Mutating a nanobody against an actinomycete antitoxin

Target, an antitoxin from Actinomycetes: MSRVRIDRQAAKKLGRGMGDRLSAIIDAIAASHGDKSVDEIEAELDRQMAVAGVTGGSWRGTAEAIAAGETVDLRAP

Starting nanobody, numbered sequentially along the chain: EVQLLESGGGLVQPGGSLRLSCAASGRTSEIDIMAWFRQAPGKERELVSEIDTDGNTKYADSVKGRFTISRDNSKNTLYLQMNSLKPEDTAVYYCNAAIKFGDLYLHYWGQGTLVTVSS

In silico complex, binder last:
């Protein structure tokens, strides 16, 4: 079950393809790194997001949510 | 979503020229940066050139003076004029478009067009 919730405005701006890609990456890292430190989760997010064509910004908040076992919220900026 | 479609690749002799085109469709008004990347067999994908909405350009050292990137915003089309081609330029050339989403850049890629420089 996905741990990612994408708000309506974010979904429109991202588009379905990119929204699905981000959700899949976050869910995969939550499954593989959920018991790691926030630093380790953030580093893996940085790596996989860059491979998927997402650069810049910060994934720290997402890493914290993953480590805490919480839902990841993707909001429009 | 942005869809990118490259064209203009082919077989050319050393010293020859090719012009690549990339047609963008979808959410094209939000594109911030467009770029050409290339990937030679057995190598990692590398930046060839990029251009922003103001027309500022950057080039890899290996192509400076030989390649010219340009962008027609009214047609949402990216071009790469490749002159004085060398066998080392042989690669699949990919069009890339980047959209800002807050502090993030979202990159969209075309399928690529093959350029072969061979005698």
């Amino acid at each position: 079950m996905s741990r990612v919730r994408i708000d309506r405005q974010a979904a429109k701006k991202l588009g379905r393809g990119m929204g699905d890609r981000l959700s899949a990456i976050i869910d995969a890292i939550a499954a593989s790194h959920g018991d790691k430190s926030v630093d380790e989760i953030e580093a893996e997010l940085d790596r996989q997001m860059a491979v998927a064509g997402v650069t810049g910004g910060s994934w720290r908040g997402t890493a914290e949510a993953i480590a805490a076992g919480e839902t990841v919220d993707l909001r429009a900026p | 979503e942005v869809q990118l479609l490259e064209s203009g690749g082919g077989l050319v002799q050393p010293g020859g020229s090719l012009r690549l085109s990339c047609a963008a469709s979808g959410r094209t008004s939000e594109i911030d940066i467009m770029a050409w990347f290339r990937q030679a067999p057995g190598k990692e994908r590398e930046l060839v050139s990029e251009i922003d909405t103001d027309g500022n350009t950057k080039y890899a050292d290996s192509v400076k003076g030989r390649f010219t990137i340009s962008r027609d915003n009214s047609k949402n089309t990216l071009y790469l004029q490749m002159n004085s081609l060398k066998p080392e330029d042989t690669a699949v050339y990919y069009c890339n478009a980047a959209i800002k989403f807050g502090d993030l850049y979202l990159h969209y890629w075309g399928q690529g067009t093959l350029v072969t420089v061979s005698s």

Every structure and outcome here is a model's prediction, not an experimental measurement.

How do Gly102Ser and Tyr105Arg, both in the binder's CDR3 loop, alter the way it recognises the target?

Result: Predicted recognition worsens. In the starting design, Gly102 grazes target Pro77, and the backbone of Tyr105 hydrogen bonds to that of target Thr55. The double mutant cannot be placed reliably on the target. Serine may restrict a turn that needs glycine's flexibility, or arginine may be a poor fit, but the two effects cannot be separated. The starting design remains the current lead.

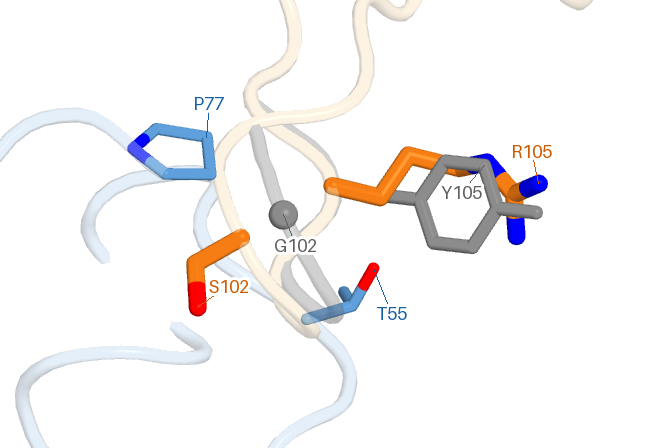
Gly102Ser and Tyr105Arg near target Thr55 and Pro77, with old side chains in gray, new ones in orange and target residues in blue. The close-ups each come from a single predicted structure, whose polar contacts are dashed; the text goes by what most predictions agree on, which may be fewer bonds.

Is the CDR3 variant Phe101Pro better, worse or tied with the current lead?

Result: Far worse, by prediction. The phenyl ring of Phe101 lies against target Ala10, Lys13, Leu14 and Pro77, and with proline the model finds no dependable arrangement of the complex. Proline offers much less nonpolar surface and also constrains the backbone, so it probably removes an anchor and may distort the loop too. The mutation is dropped.

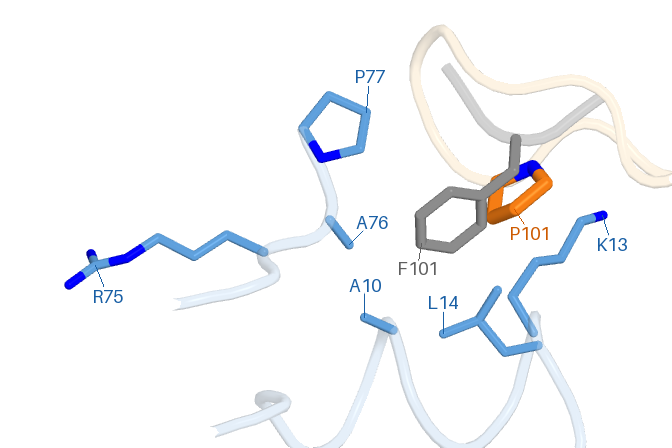
Phe101Pro beside target Ala10, Lys13, Leu14 and Pro77.

Does Glu30Tyr, in CDR1, favour or disfavour binding to the target?

Result: It strongly favours predicted binding. Glu30 has no consistent partner on the target, whereas Tyr30 rests against the helical target residues Lys12 and Lys13. Lysine carries its charge at the end of a long hydrocarbon stem, and an aromatic ring can lie along that stem or interact with the charged tip. This new contact seems to outweigh the loss of a hydrogen bond from binder Tyr108 to the backbone of target Leu14. The Glu30Tyr design becomes the current lead.

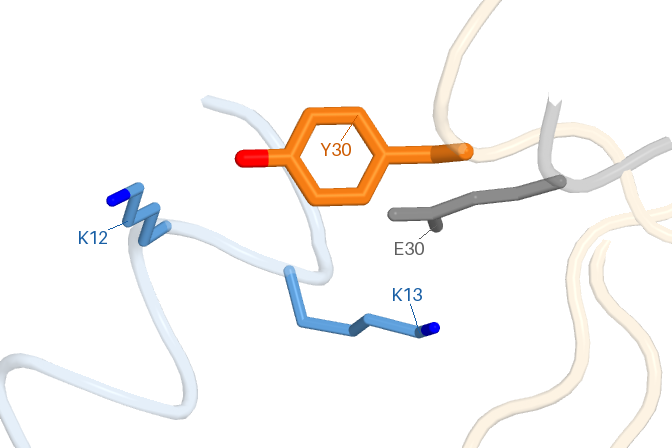
Glu30Tyr next to target Lys12 and Lys13.

What does Tyr30Trp, at the same CDR1 position, do to the strength of the complex?

Result: Nothing notable in the prediction. Tryptophan meets target Lys12 and Lys13 just as tyrosine does. The site appears to accept either ring, and the larger one finds no new partner. The current lead keeps Tyr30.

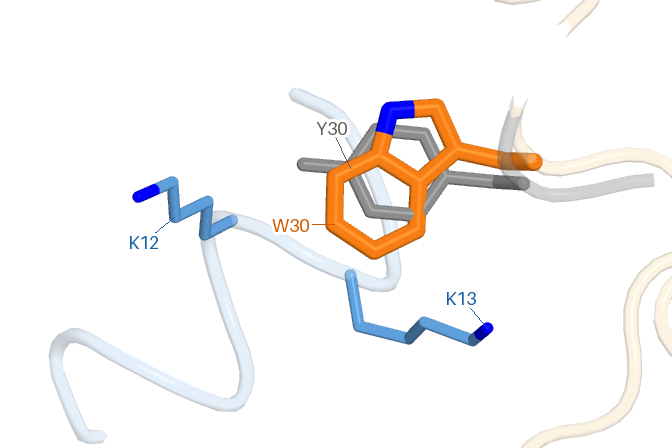
Tyr30Trp alongside target Lys12 and Lys13.

Would Tyr108Phe, at the end of CDR3, tighten or loosen the grip on the target?

Result: It is expected to loosen it greatly. Both rings touch target Met18, and the only chemical difference is the hydroxyl group. Elsewhere, binder Arg27 loses its hydrogen bond to the backbone of target Lys13, while the backbone of binder Lys100 gains one to that residue. The contacts do not explain so large a drop, since the bond from Tyr108 to target Leu14 is already absent in the current lead. Tyr108 stays.

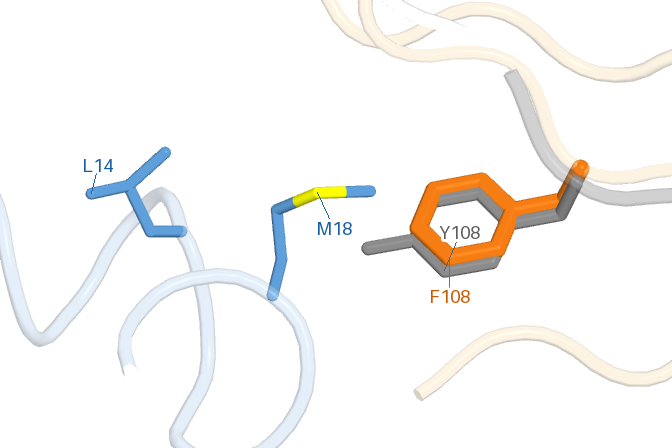
Tyr108Phe near target Leu14 and Met18.

How does Leu106Phe, in CDR3, change the binder's recognition of the target?

Result: Recognition is predicted to worsen. Leu106 sits against target Met18 and Val54, and phenylalanine extends to Leu14 and Leu22 as well. However, binder Phe101 leaves target Lys13 and Leu14 and picks up Arg75. Binder Arg27 also loses its hydrogen bond to the target, although Lys100 and Tyr108 gain bonds. The bigger ring probably competes with Phe101 for the same hydrophobic patch, so its wider reach comes at a neighbour's expense. Leu106 is retained.

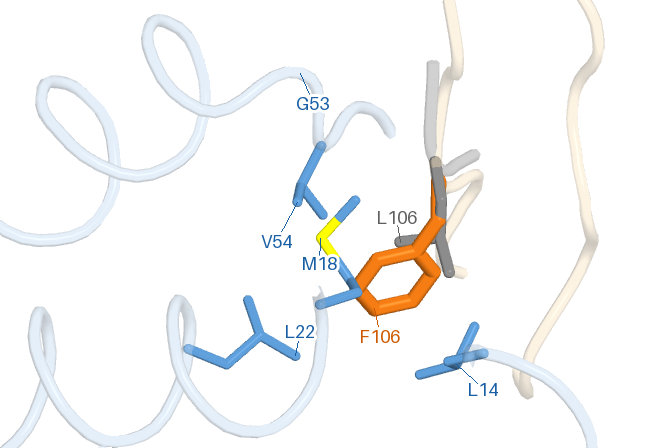
Leu106Phe among target Leu14, Met18, Leu22 and Val54.

Which tag fits the CDR3 double mutant Leu104Asn and Tyr105Asp: better, worse or tie?

Result: Worse, as modelled. Leu104 touches target Val54, Gly57 and Trp59. Asparagine stays against Val54 and Trp59 and hydrogen bonds to the Gly57 backbone, while Asp105 preserves the backbone bond to target Thr55. Binder Phe101 shifts from target Ala10 and Lys13 to Leu22 and Val54, and binder Lys100 replaces Arg27 in bonding to Lys13. A polar amide may be a poor substitute for leucine beside valine and tryptophan, but the new charge at 105 could equally be responsible. Neither mutation is kept.

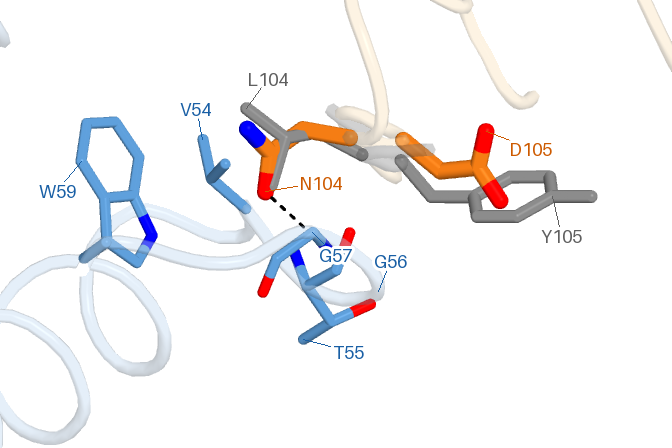
Leu104Asn and Tyr105Asp along target Val54, Thr55, Gly57 and Trp59.

Do Lys100Ala and Leu104Phe, together in CDR3, favour or disfavour binding?

Result: They favour binding in the prediction. Phe104 keeps leucine's contacts with target Val54, Gly57 and Trp59 and adds Gly56 and Ser58. A flat ring is well suited to a loop whose glycines leave the backbone exposed. Lys100 only brushes target Lys13, whereas Ala100 hydrogen bonds to it through its backbone, and the mutation removes a positive charge near that lysine. Binder Phe101 moves from target Ala10 and Lys13 to Leu22 and Val54, and binder Arg27 loses its bond to Lys13.

The backbone bond at 100 and the shift of Phe101 also occur in the previous design, so they are not sufficient for a gain. Neither mutation can be credited alone, and both join Tyr30 in the current lead.

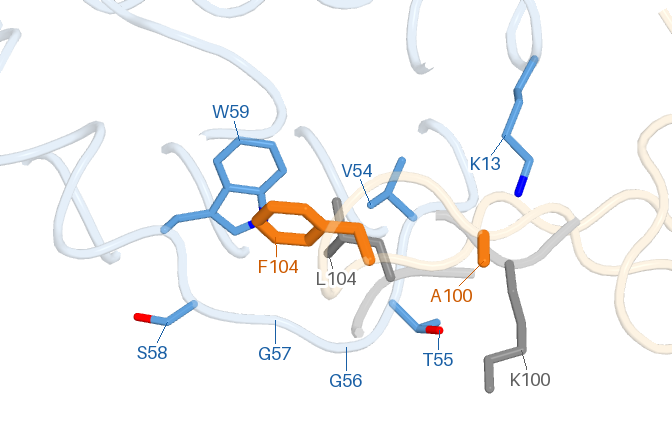
Lys100Ala and Leu104Phe with target Lys13 and the stretch from Val54 to Trp59.

What effect does Phe101Asn, in CDR3, have on the strength of the complex?

Result: It sharply weakens the modelled complex. In the current lead, Phe101 nestles among target Leu14, Leu22 and Val54, all hydrophobic. With asparagine, no trustworthy binding geometry emerges. A small amide would cover little of this patch and find no hydrogen bonding partner among those side chains. Phe101 stays.

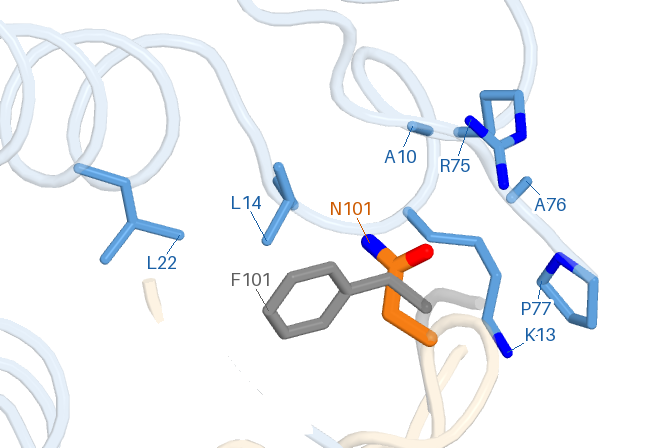
Phe101Asn near target Leu14 and Leu22.

Would Phe101Asp, at the same site, make the grip tighter or looser?

Result: Much looser, the model predicts. The ring's contacts with target Leu14, Leu22 and Val54 give way to an uncertain placement of the binder. Burying a carboxylate among nonpolar groups means stripping away its water with little in return. Since neutral asparagine fares about as badly, losing the hydrophobic ring may be explanation enough. The current lead is unchanged.

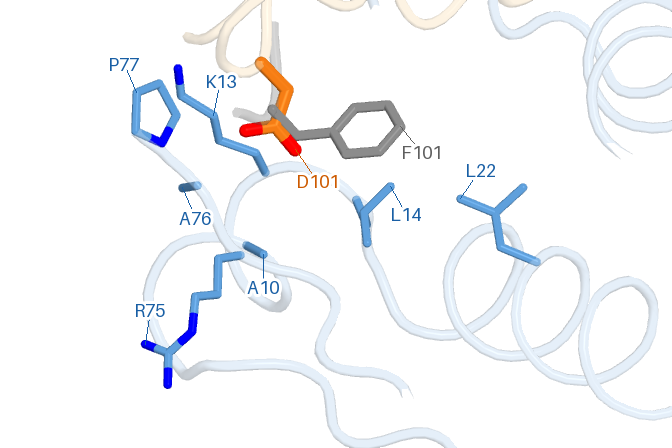
Phe101Asp with target Leu14 and Leu22 nearby.

How do Tyr30Phe in CDR1 and Phe104Leu in CDR3 affect recognition of the target?

Result: Predicted recognition worsens greatly. Phe30 holds on to target Lys13 but loses Lys12. Leu104 still meets target Val54, Gly57 and Trp59, but gives up Gly56 and Ser58. Binder Phe101 also slides from target Leu22 and Val54 towards Ala10, Lys13 and Ala76. Both mutated sites cover less of the target, which plausibly explains the drop, though each one's share is unknown. The design hints that an aromatic ring alone may not suffice at 30. Both mutations are discarded.

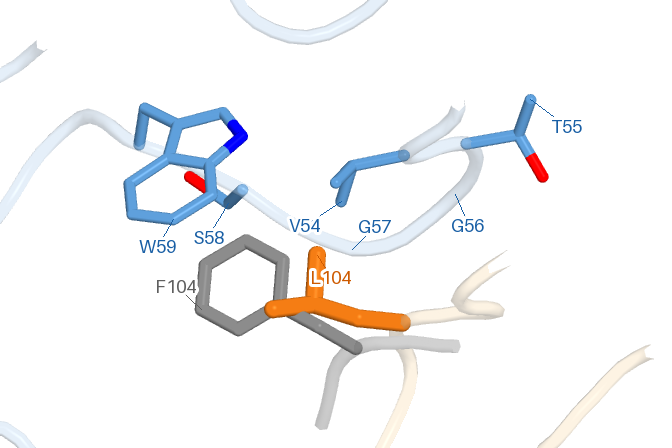
Phe104Leu against the target loop from Val54 to Trp59.

Should the CDR3 variant Leu106Gly be tagged better, worse or tie?

Result: The prediction is far worse. Leu106 contacts target Leu14 and Met18 in this model of the current lead, and the glycine variant has no well-defined position on the target. Removing the side chain probably leaves a hydrophobic gap and loosens a stretch whose neighbours pair with the target backbone. With phenylalanine also unfavourable, the site seems to need a nonpolar group of moderate size. Leu106 remains.

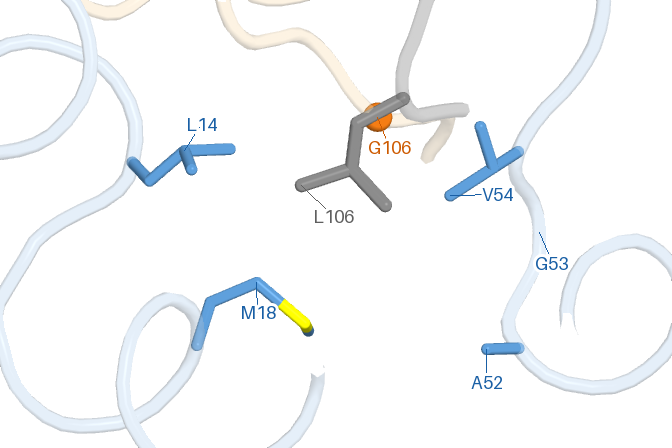
Leu106Gly, laid onto the earlier design's pose, near target Leu14, Met18 and Val54.

Is binding favoured or disfavoured by His107Asn in CDR3?

Result: Predicted binding is favoured. His107 pairs backbone to backbone with target Gly53, and it both touches and hydrogen bonds to target Thr55. Asparagine gives up the close packing with Thr55, keeps the hydrogen bonds and adds another to the Gly53 backbone. Its short amide can donate and accept hydrogen bonds, which likely suits this polar edge of the target loop better than the bulkier imidazole. Asn107 joins Tyr30, Ala100 and Phe104 in the current lead.

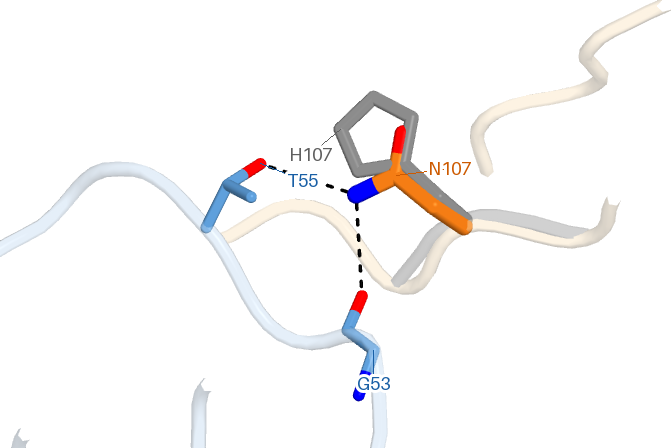
His107Asn beside target Gly53 and Thr55.

What does Leu106Phe do to the strength of the complex now that CDR3 carries Ala100, Phe104 and Asn107?

Result: It is predicted to weaken it severely. Where leucine touches target Met18, phenylalanine again spreads over Leu14, Met18, Leu22 and Val54. Binder Phe101 loses target Leu22 and Val54 and gains Ala10, and new contacts from binder Glu1 to target Gly17 and Met18 do not make up the difference. In both backgrounds, Phe101 loses partners that the ring at 106 touches, which supports the inference of crowding. The mutation is set aside.

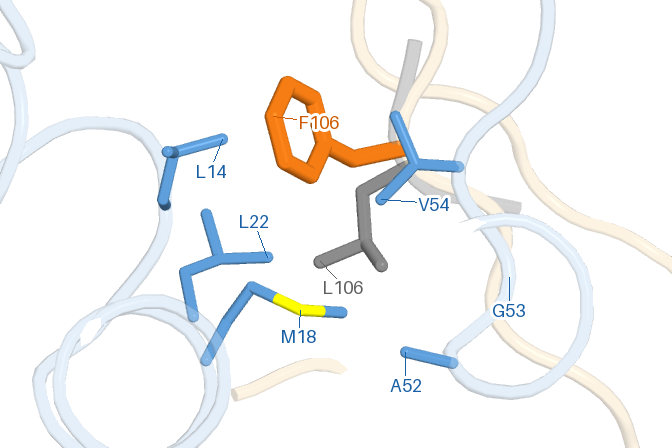
Leu106Phe amid target Leu14, Met18, Leu22 and Val54.

Does Phe104Asn, in CDR3, tighten or loosen the binder's hold?

Result: It loosens the predicted hold. Asparagine keeps contact with target Val54 and Trp59 and hydrogen bonds to the Gly57 backbone, but no longer covers Gly56 and Ser58. Binder Arg27 and Leu106 gain contacts with target Gly15 and Leu14, respectively. Because this mutation comes alone, it suggests that broad coverage by a ring is worth more here than an added hydrogen bond. The current lead keeps Phe104.

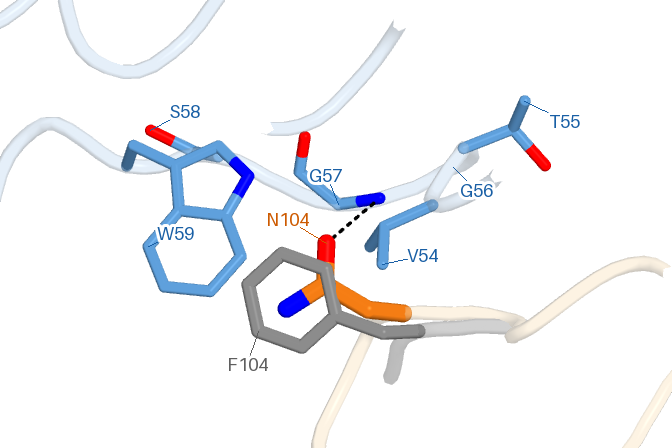
Phe104Asn along target Val54, Gly56, Gly57, Ser58 and Trp59.

How does Phe101Leu, in CDR3, alter recognition of the target?

Result: Computed recognition worsens. Leucine retains target Leu14 but exchanges Leu22 and Val54 for Ala10, Lys13 and Ala76. Binder Leu106 moves off target Met18 onto Leu14 and Val54, and binder Arg27 picks up target Gly15. The penalty is milder than with proline, asparagine or aspartate, so a sizeable hydrophobic side chain seems to do part of the job, while the ring fills the site more fully. Phe101 is retained.

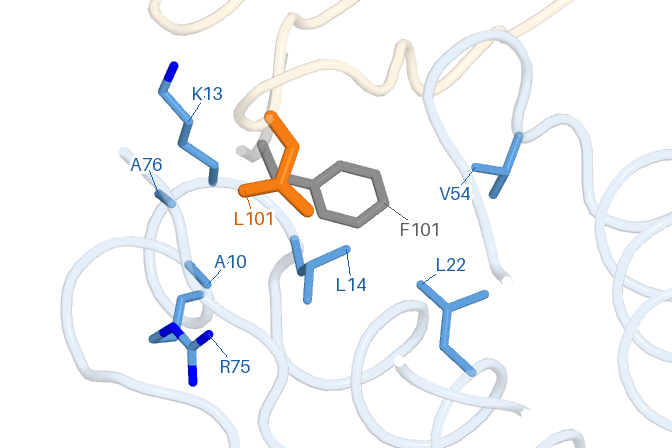
Phe101Leu among target Ala10, Lys13, Leu14, Leu22, Val54 and Ala76.

Is the CDR3 pair Ile99Tyr and Tyr105Leu better, worse or a tie?

Result: Far worse, according to the model. Tyr99 touches target Lys13, as isoleucine does, and adds hydrogen bonds to the backbone of Lys13 and Leu14. Leu105 maintains the backbone bond to target Thr55. Around them, binder Asp32 loses its salt bridge to target Lys13, Tyr30 loses target Lys12, and Phe101 loses target Leu22. Binder Glu1 gains contact with target Gly17 and a salt bridge to Arg21, and binder Arg27 meets target Gly15. The bulky tyrosine may disturb the group gathered around Lys13, although the change at 105 could also contribute. Neither mutation is carried forward.

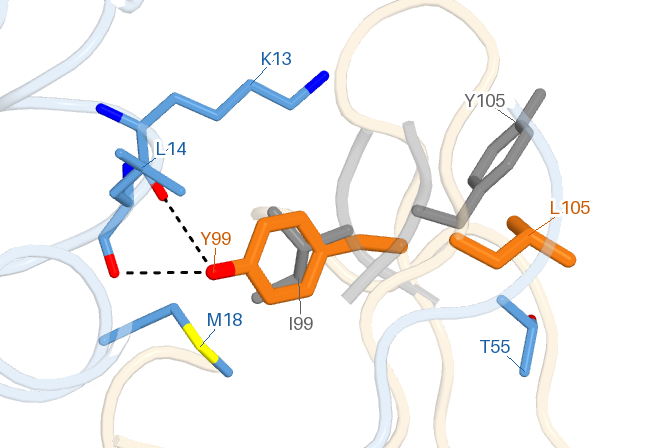
Ile99Tyr and Tyr105Leu with target Lys13, Leu14 and Thr55.

Does Phe101Arg, in CDR3, favour or disfavour binding?

Result: It heavily disfavours binding, as predicted. Phenylalanine's contacts with target Leu14, Leu22 and Val54 are replaced by a complex that the model cannot settle. Arginine is large, but its charged end is probably ill suited to this nonpolar patch, so size alone does not seem to be enough. The current lead stands.

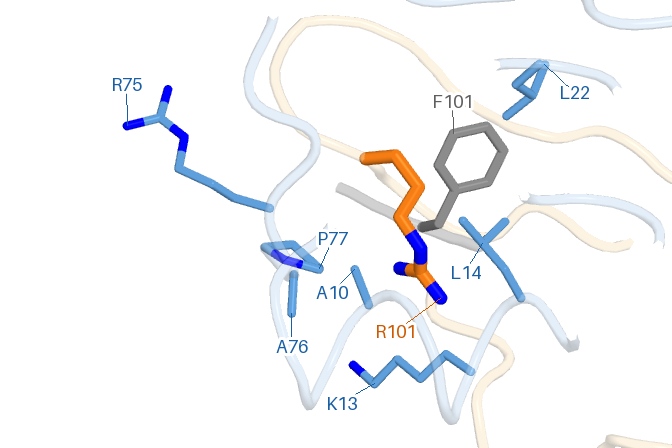
Phe101Arg close to target Leu14 and Leu22.

The best design overall carries Glu30Tyr, Lys100Ala, Leu104Phe and His107Asn. It is predicted to be far better than the starting nanobody, and its interface is modelled with confidence.

Final sequence: EVQLLESGGGLVQPGGSLRLSCAASGRTSYIDIMAWFRQAPGKERELVSEIDTDGNTKYADSVKGRFTISRDNSKNTLYLQMNSLKPEDTAVYYCNAAIAFGDFYLNYWGQGTLVTVSS

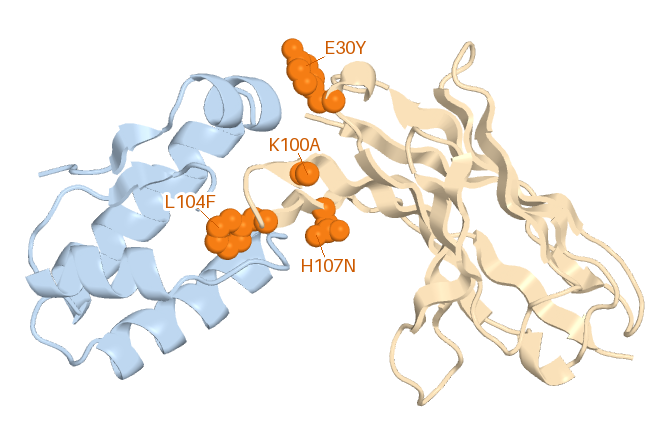
The whole final complex, with the target in pale blue, the binder in pale orange and the side chains that differ from the start as orange spheres.

The predictions favour a binder that covers the target's hydrophobic patch with side chains of matched size: phenylalanine at 101 against target Leu14, Leu22 and Val54, and leucine at 106 against target Met18. Along the target loop from Gly53 to Trp59, they favour a flat aromatic ring at 104 and a compact amide at 107, with the backbones of binder residues 103, 105 and 107 bonding to target Gly57, Thr55 and Gly53. At target Lys12 and Lys13, they favour tyrosine or tryptophan at 30, supported in the final model by binder Arg27, Asp32, Ile99 and Ala100.

The predictions argue against proline, polar or charged residues at 101, with leucine a lesser setback, and against asparagine at 104, glycine or phenylalanine at 106, and loss of the Tyr108 hydroxyl. Binder positions 99, 100, 102 and 105 change only alongside other mutations, so their individual preferences remain open. Added contacts do not appear to pay when they come at the cost of the anchors beside them.